Designing a minibinder against an actinomycete mannose-1-phosphate guanylyltransferase

The most distinctive residue of this site is a glutamate, an acidic side chain on a target helix that keeps company with greasy phenylalanine and leucine side chains. The target is mannose-1-phosphate guanylyltransferase from Actinomycetes, an enzyme that makes GDP-mannose, and the chain studied may be one domain of it. All structures here are modelled, and every effect on binding is a prediction drawn from those models, not a measurement.

Target sequence: MHAIVIAGGKGTRLGPLTAETPKALMRFGEFTLLEITLLRLREAGADRVTLCVSHLGEVIRQVIGSGDALGIAVEYCHDPVPLGTAGPLRQVPHWEEPALVMNCDILTALDFGRLYRLHVDSGARMTVATQRRHVVVPFGVIEFAETGHEVRAIREKPSLPFDVSAGIYVVDPKAKDLIPMREPTDMPALMRALLEEGHSVQASSFTDVWHDIGTPAGYQAAQRDFAADPTAYLVPKIATPQP

Starting binder, 94 residues: DDDDDDRPRRMTATERLYALVYARMLNGAMEKARKRRRDDGDDADDPEFQRLMARGKEIHAKLEAIRAGKLKVSNKEYRKLIGEAKAVYKELRR

The glutamate is E35. Around it lie the target's F31, L39, L70 and L234, with a charge of opposite sign, R42, further along and a stretch from A227 to V235 alongside. The starting binder meets this surface mainly with its helix 2. There R24 forms a salt bridge with E35, hydrogen-bonds to the backbone of E30 and packs on F31, although target R27 brings a like charge close. Binder T14 hydrogen-bonds to R42, L17 packs on L39, R42 and L70, V21 lies against F31, L39 and L234, and M25 touches L234. Binder Y18 and Y22 both reach V235, and Y18 also hydrogen-bonds to E43. From helix 4, R93 hydrogen-bonds to the backbone of A227, while R79 and K86 touch the target's tail.

The first candidate carries R24I, in the middle of binder helix 2. It is predicted to destabilize the complex severely. In the parent, R24 pairs with E35, bonds to the backbone of E30 and covers F31. With I24 the model settles on no reliable placement, so no new contacts can be read. Isoleucine could still offer grease to F31 but has no charge for E35, which probably accounts for the loss. The parent stays as it was.

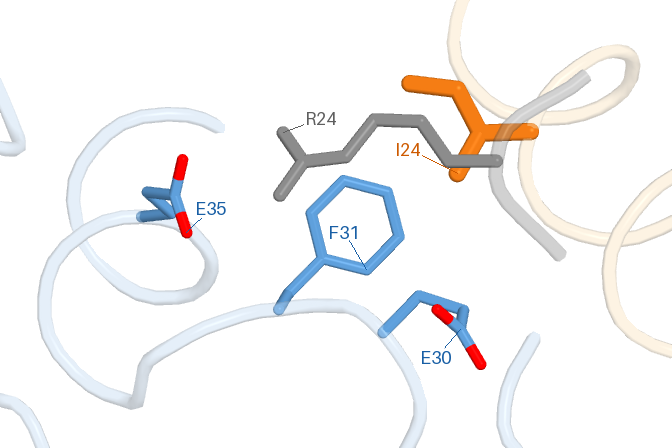
The R24I substitution with target residues E30, F31 and E35; the old side chain is gray, the new one orange and the target's residues blue. Each close-up shows one of several predicted models, with close polar atoms joined by dashes; the text counts only contacts that most of the models share.

The next candidate is M25L, beside R24 on helix 2. Predicted affinity hardly moves, and the substitution is not kept. M25 rests on target L234; L25 touches L234, F31 and P230. Both side chains are greasy and similar in size, which fits a near-even result, though the wider contact of leucine might have suggested more.

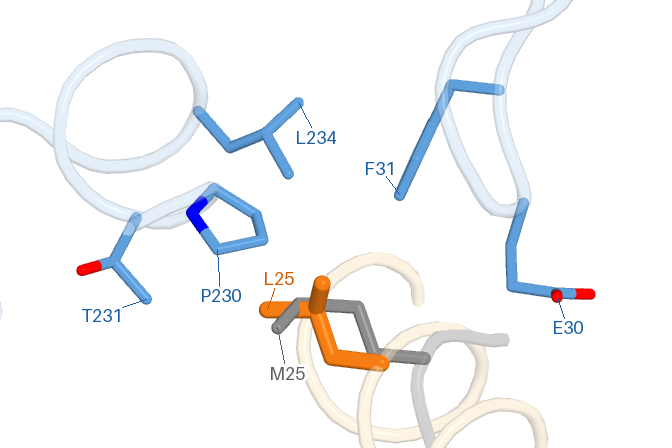
The M25L substitution with target residues E30, F31, P230, T231 and L234.

T14H alters the helix 2 residue that faces target R42. The candidate is computed to be unfavorable, and the parent is retained. T14 hydrogen-bonds to R42, whereas H14 turns to other partners, hydrogen-bonding to E43 and packing on P236. Losing the partner for R42 may cost more than the new contacts return.

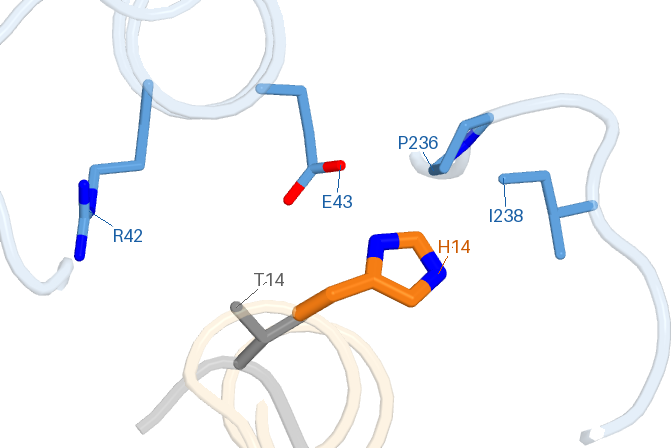
The T14H substitution with target residues R42, E43, P236 and I238.

Another candidate combines T14H, R24Y and K32R, all on helix 2. It is predicted to bind far worse than the parent, which remains in place. The parent's T14 bonds to R42, its R24 holds E35 and E30, and its K32 only grazes E30. The variant has no dependable modelled pose, so the fate of each contact is unknown. Tyrosine lacks the positive charge that E35 meets in the parent, a likely contributor, but the three changes cannot be separated.

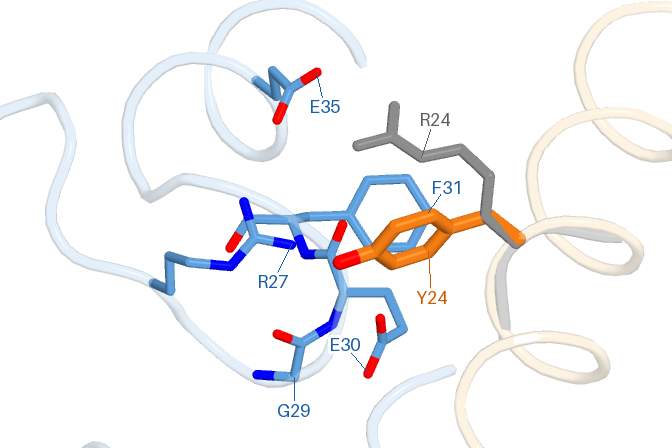
The R24Y substitution laid onto the earlier design's pose, with target residues R27, G29, E30, F31 and E35.

K32E reverses a charge further down helix 2. The predicted effect on binding is negligible, and the parent is unchanged. K32 makes only a glancing approach to target E30, and E32 makes no lasting contact at all. With so little interaction at stake, the small response is unsurprising.

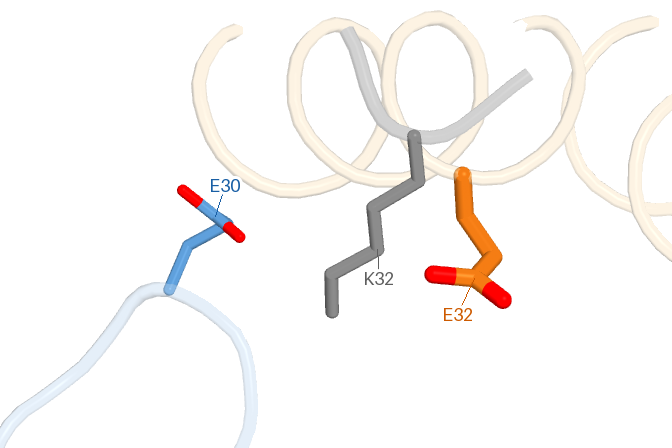
The K32E substitution with target residue E30.

R79A trims a long side chain on helix 4. The complex is computed to be about as stable as before, and the substitution is not carried forward. R79 packs on P241, near the end of the target chain, and A79, a much smaller side chain, keeps no steady contact there. The model appears to place little value on that touch.

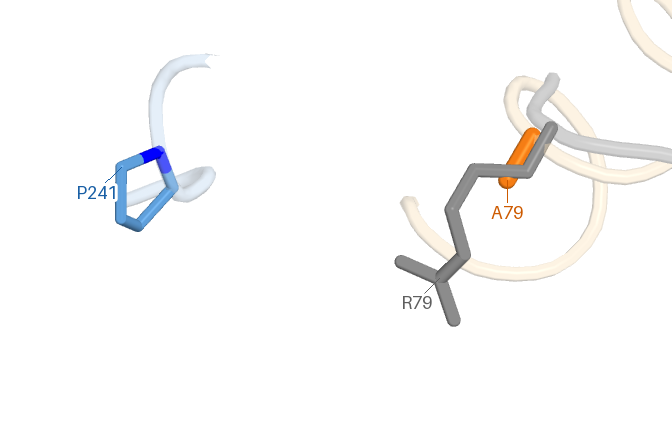
The R79A substitution with target residue P241.

The next candidate joins G28I on helix 2 with G83A and R93Q on helix 4. The set is computed to be highly unfavorable, so the parent stands. G28 lies close to E30 without engaging it firmly, G83 has no steady target contact, and R93 hydrogen-bonds to the backbone of A227. No trustworthy arrangement emerges for the variant. Glutamine is shorter than arginine and uncharged, so a weakened hold on A227 is possible, but the contacts cannot show which of the three changes is to blame.

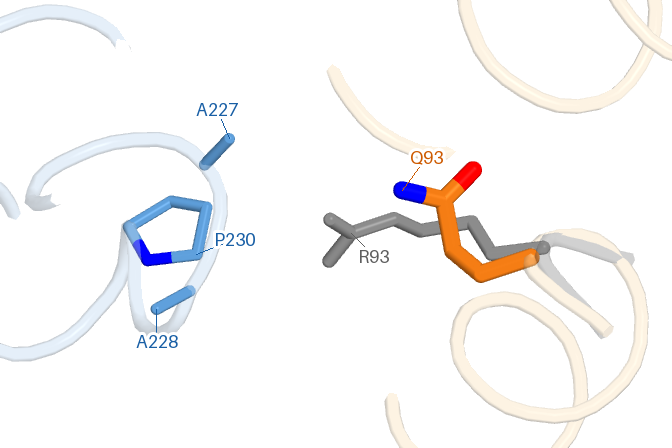
The R93Q substitution laid onto the earlier design's pose, with target residues A227, A228 and P230.

M25Q returns to the position beside R24. Predicted affinity falls sharply, and the parent is kept. M25 rests on target L234, while the placement of Q25 is too uncertain to interpret. A polar amide is a poor match for a leucine surface, which plausibly explains the drop; the greasy M25L, by contrast, is predicted to cost nothing in the same parent.

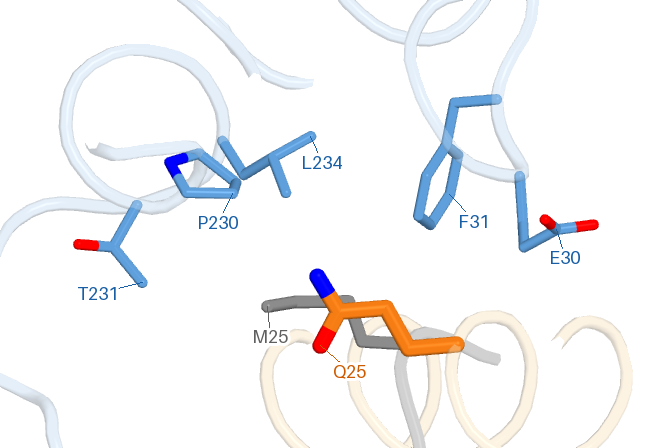
The M25Q substitution with target residues E30, F31, P230, T231 and L234.

L20V and R24Y on helix 2 are now combined with R79F on helix 4. The candidate is predicted to bind much worse, and none of its substitutions is adopted. L20 skims A69 and L70, R24 serves E35, E30 and F31, and R79 packs on P241. The combined variant gives no pose firm enough to show what replaces them. The absent positive charge opposite E35 is again a reasonable suspect, without being isolated.

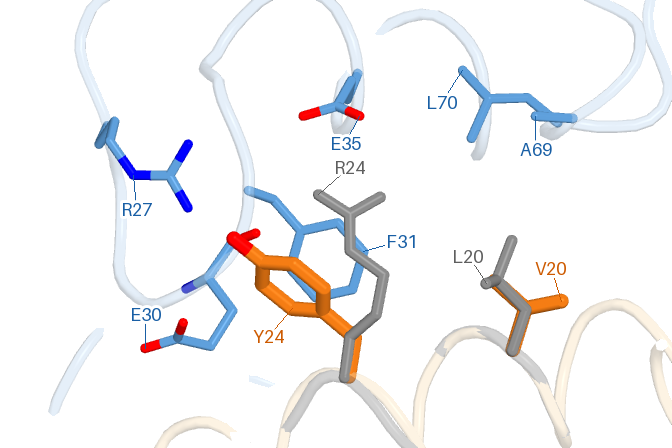
The L20V and R24Y substitutions laid onto the earlier design's pose, with target residues R27, E30, F31, E35, A69 and L70.

The following candidate makes three substitutions on helix 2: T14D, L17V and Y18R. It is predicted to stabilize the complex, and it becomes the new parent, carrying D14, V17 and R18. D14 replaces a hydrogen bond to R42 with a salt bridge. V17 keeps only the contact with R42, giving up L39 and L70, and R18 loses both the hydrogen bond to E43 and the packing on V235. The opposite charges of D14 and R42 are the clearest gain and may drive the improvement, but no variant tests them alone.

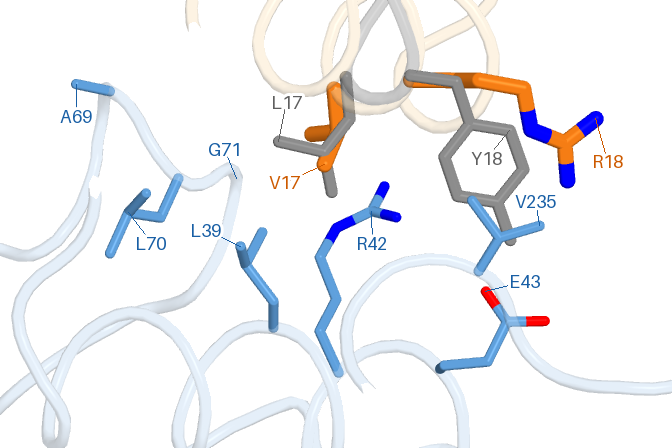
The L17V and Y18R substitutions with target residues L39, R42, E43, A69, L70, G71 and V235.

R24L is tried on this new parent. It is computed to be strongly unfavorable and is set aside. R24 still forms its salt bridge with E35, bonds to the backbone of E30 and covers F31; L24 yields no pose that can be relied on. Like isoleucine before it, leucine is greasy but uncharged, so E35 is probably left without its partner.

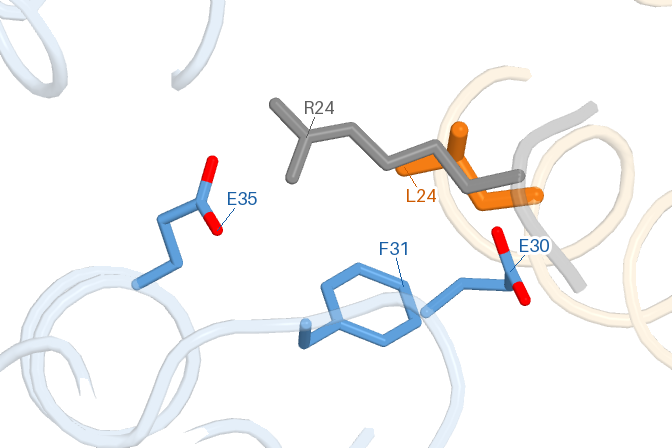
The R24L substitution with target residues E30, F31 and E35.

R24W puts a large aromatic side chain at the same place. Predicted affinity drops steeply, and the parent is not replaced. The contacts at risk are the same three, to E35, E30 and F31, and the position of W24 cannot be modelled with confidence. Tryptophan might suit F31, yet it too lacks a positive charge, and size does not seem to compensate.

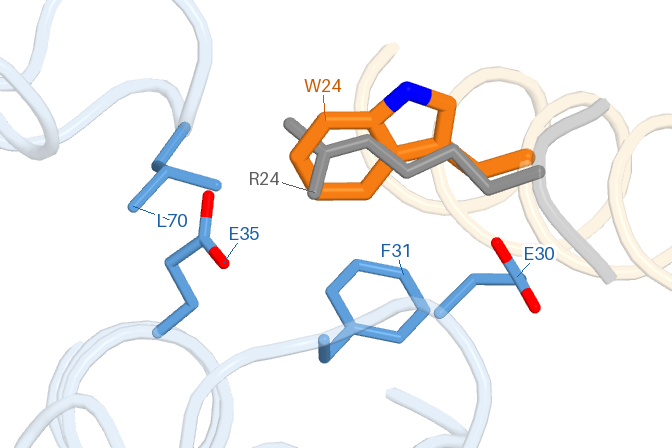
The R24W substitution with target residues E30, F31, E35 and L70.

M25L is examined again, now beside D14, V17 and R18. This time it is predicted to bind better, and L25 joins the parent. M25 packs on L234 alone; L25 reaches both L234 and P230. Elsewhere, R24 now packs on E30, N27 hydrogen-bonds to E30, and Y89 on helix 4 touches T231. Leucine suits this greasy patch, and the added contacts around it may explain why the swap helps here when it made no difference in the starting design.

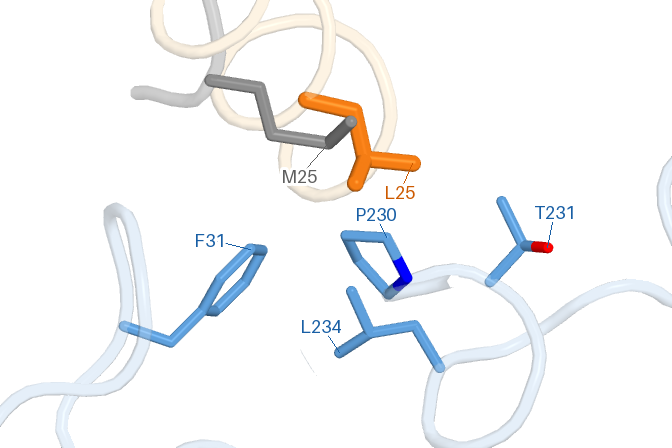
The M25L substitution in the newer parent, with target residues F31, P230, T231 and L234.

A44L enlarges a side chain in a binder loop. The prediction is essentially level with the parent, which is left alone. Neither A44 nor L44 has a steady contact with the target, so the added grease seems to have nothing there to act on.

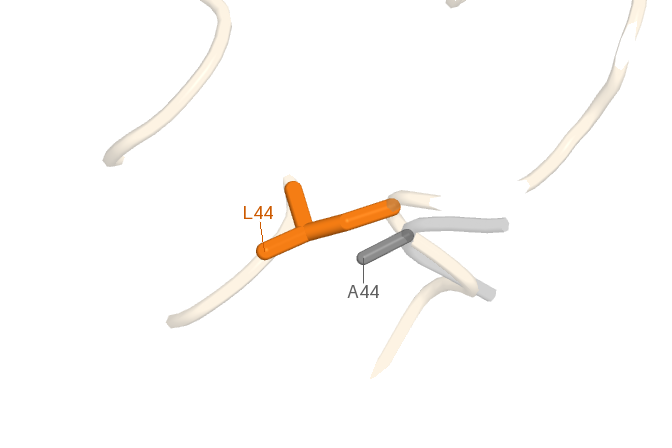
The A44L substitution, with no target residue close enough to be drawn.

G28P changes a glycine within helix 2. The candidate is predicted to destabilize the complex, and G28 is retained. G28 merely brushes E30, while P28 packs on it, so the local contact actually grows. However, V21 loses its packing on L39. Proline fits poorly inside a helix, and a disturbed helix 2 may outweigh the local gain.

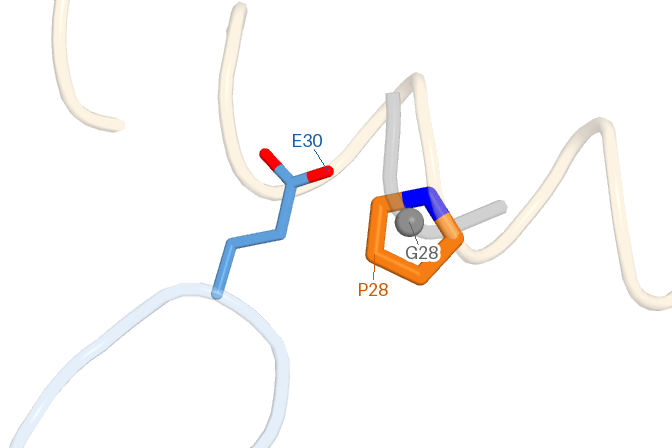
The G28P substitution with target residue E30.

Another triple candidate brings together D14E, R24E and L25Y on helix 2. It is predicted to bind far worse, leaving the parent intact. D14 forms the salt bridge with R42, R24 the one with E35, and L25 packs on P230 and L234. The variant's pose is too doubtful for its contacts to be read. Placing E24 against E35 would set two negative charges together, a likely source of trouble, though the effects of E14 and Y25 remain unresolved.

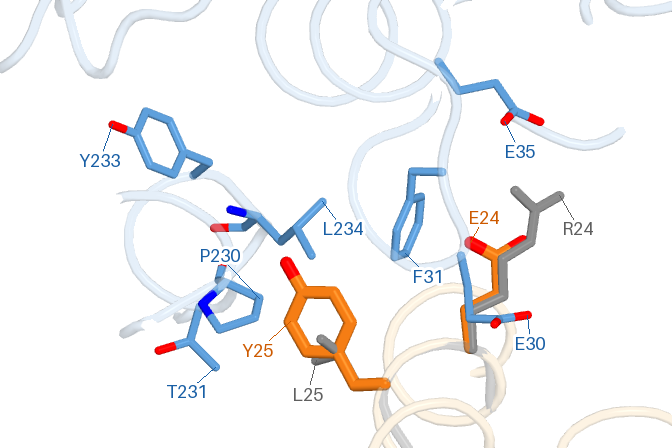
The R24E and L25Y substitutions laid onto the earlier design's pose, with target residues E30, F31, E35, P230, T231, Y233 and L234.

R18Y and L20K on helix 2 are paired with K86E on helix 4. Together they are computed to be very unfavorable, and the parent is unchanged. Y18 regains a hydrogen bond to E43 and packs on P236, K20 hydrogen-bonds to the backbone of A69, and E86 comes only marginally near T231. Against these gains, L25 exchanges P230 for F31, N27 loses E30, Y89 loses T231, and R24 again sits near the like charge of target R27. The lost contacts may matter, but they do not fully explain so large a fall.

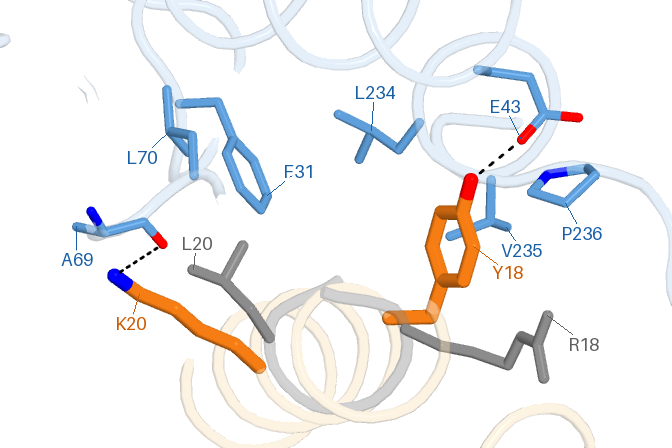
The R18Y and L20K substitutions with target residues F31, E43, A69, L70, L234, V235 and P236.

Y22W exchanges one aromatic side chain for a larger one on helix 2. It is predicted to stabilize the complex, and W22 enters the parent. Y22 has no steady target contact in this parent, although it touched V235 in the starting design. W22 packs on V235, and its larger greasy surface probably helps it do so.

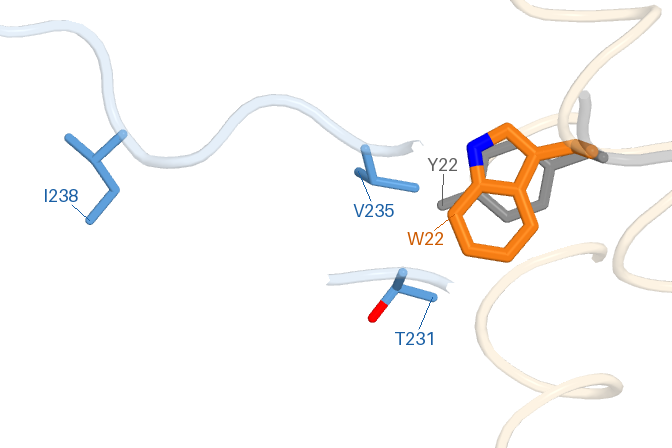
The Y22W substitution with target residues T231, V235 and I238.

This last parent is the best design overall. It differs from the start by T14D, L17V, Y18R, Y22W and M25L, is predicted to bind far better, and has a confidently modelled interface.

Best design: DDDDDDRPRRMTADERVRALVWARLLNGAMEKARKRRRDDGDDADDPEFQRLMARGKEIHAKLEAIRAGKLKVSNKEYRKLIGEAKAVYKELRR

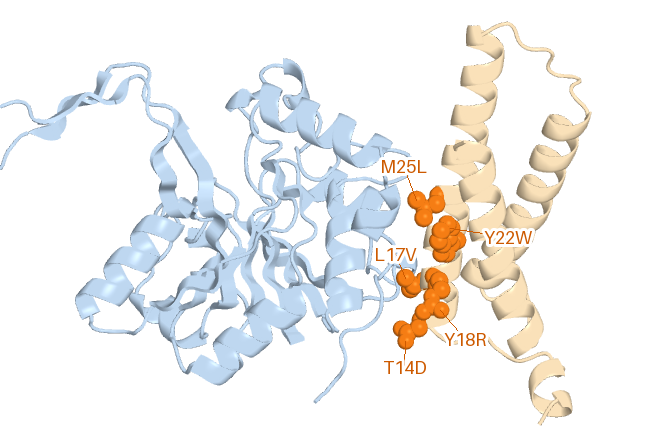
The whole final complex, with the target pale blue, the binder pale orange and the side chains that differ from the start shown as orange spheres.

What this target wants from a binder, as far as the predictions go, is a helix that answers its charges and covers the grease between them. Position 24 is the clearest case: the predictions favor arginine, which meets E35, E30 and F31 together. Isoleucine, leucine and tryptophan are each predicted to fail there alone, and tyrosine and glutamate appear only in failing combinations. At position 14 aspartate facing R42 is favored, though only as part of a triple change, and histidine is disfavored on its own. Position 25 calls for a greasy side chain against P230 and L234; leucine is neutral or helpful depending on its surroundings, and glutamine is to be avoided. At position 22 tryptophan is favored over tyrosine for packing on V235.

Other positions support this core with less direct evidence. V21 covers L39 and L234, N27 bonds to E30, Y89 packs on T231, and R93 holds the backbone of A227 and A228. None of these is tested alone, so keeping them is the cautious choice. Proline at position 28 is best avoided. The single changes tried at 32, 44 and 79 matter little, which suggests that effort is better spent on the face of helix 2 that meets E35 and its neighbours.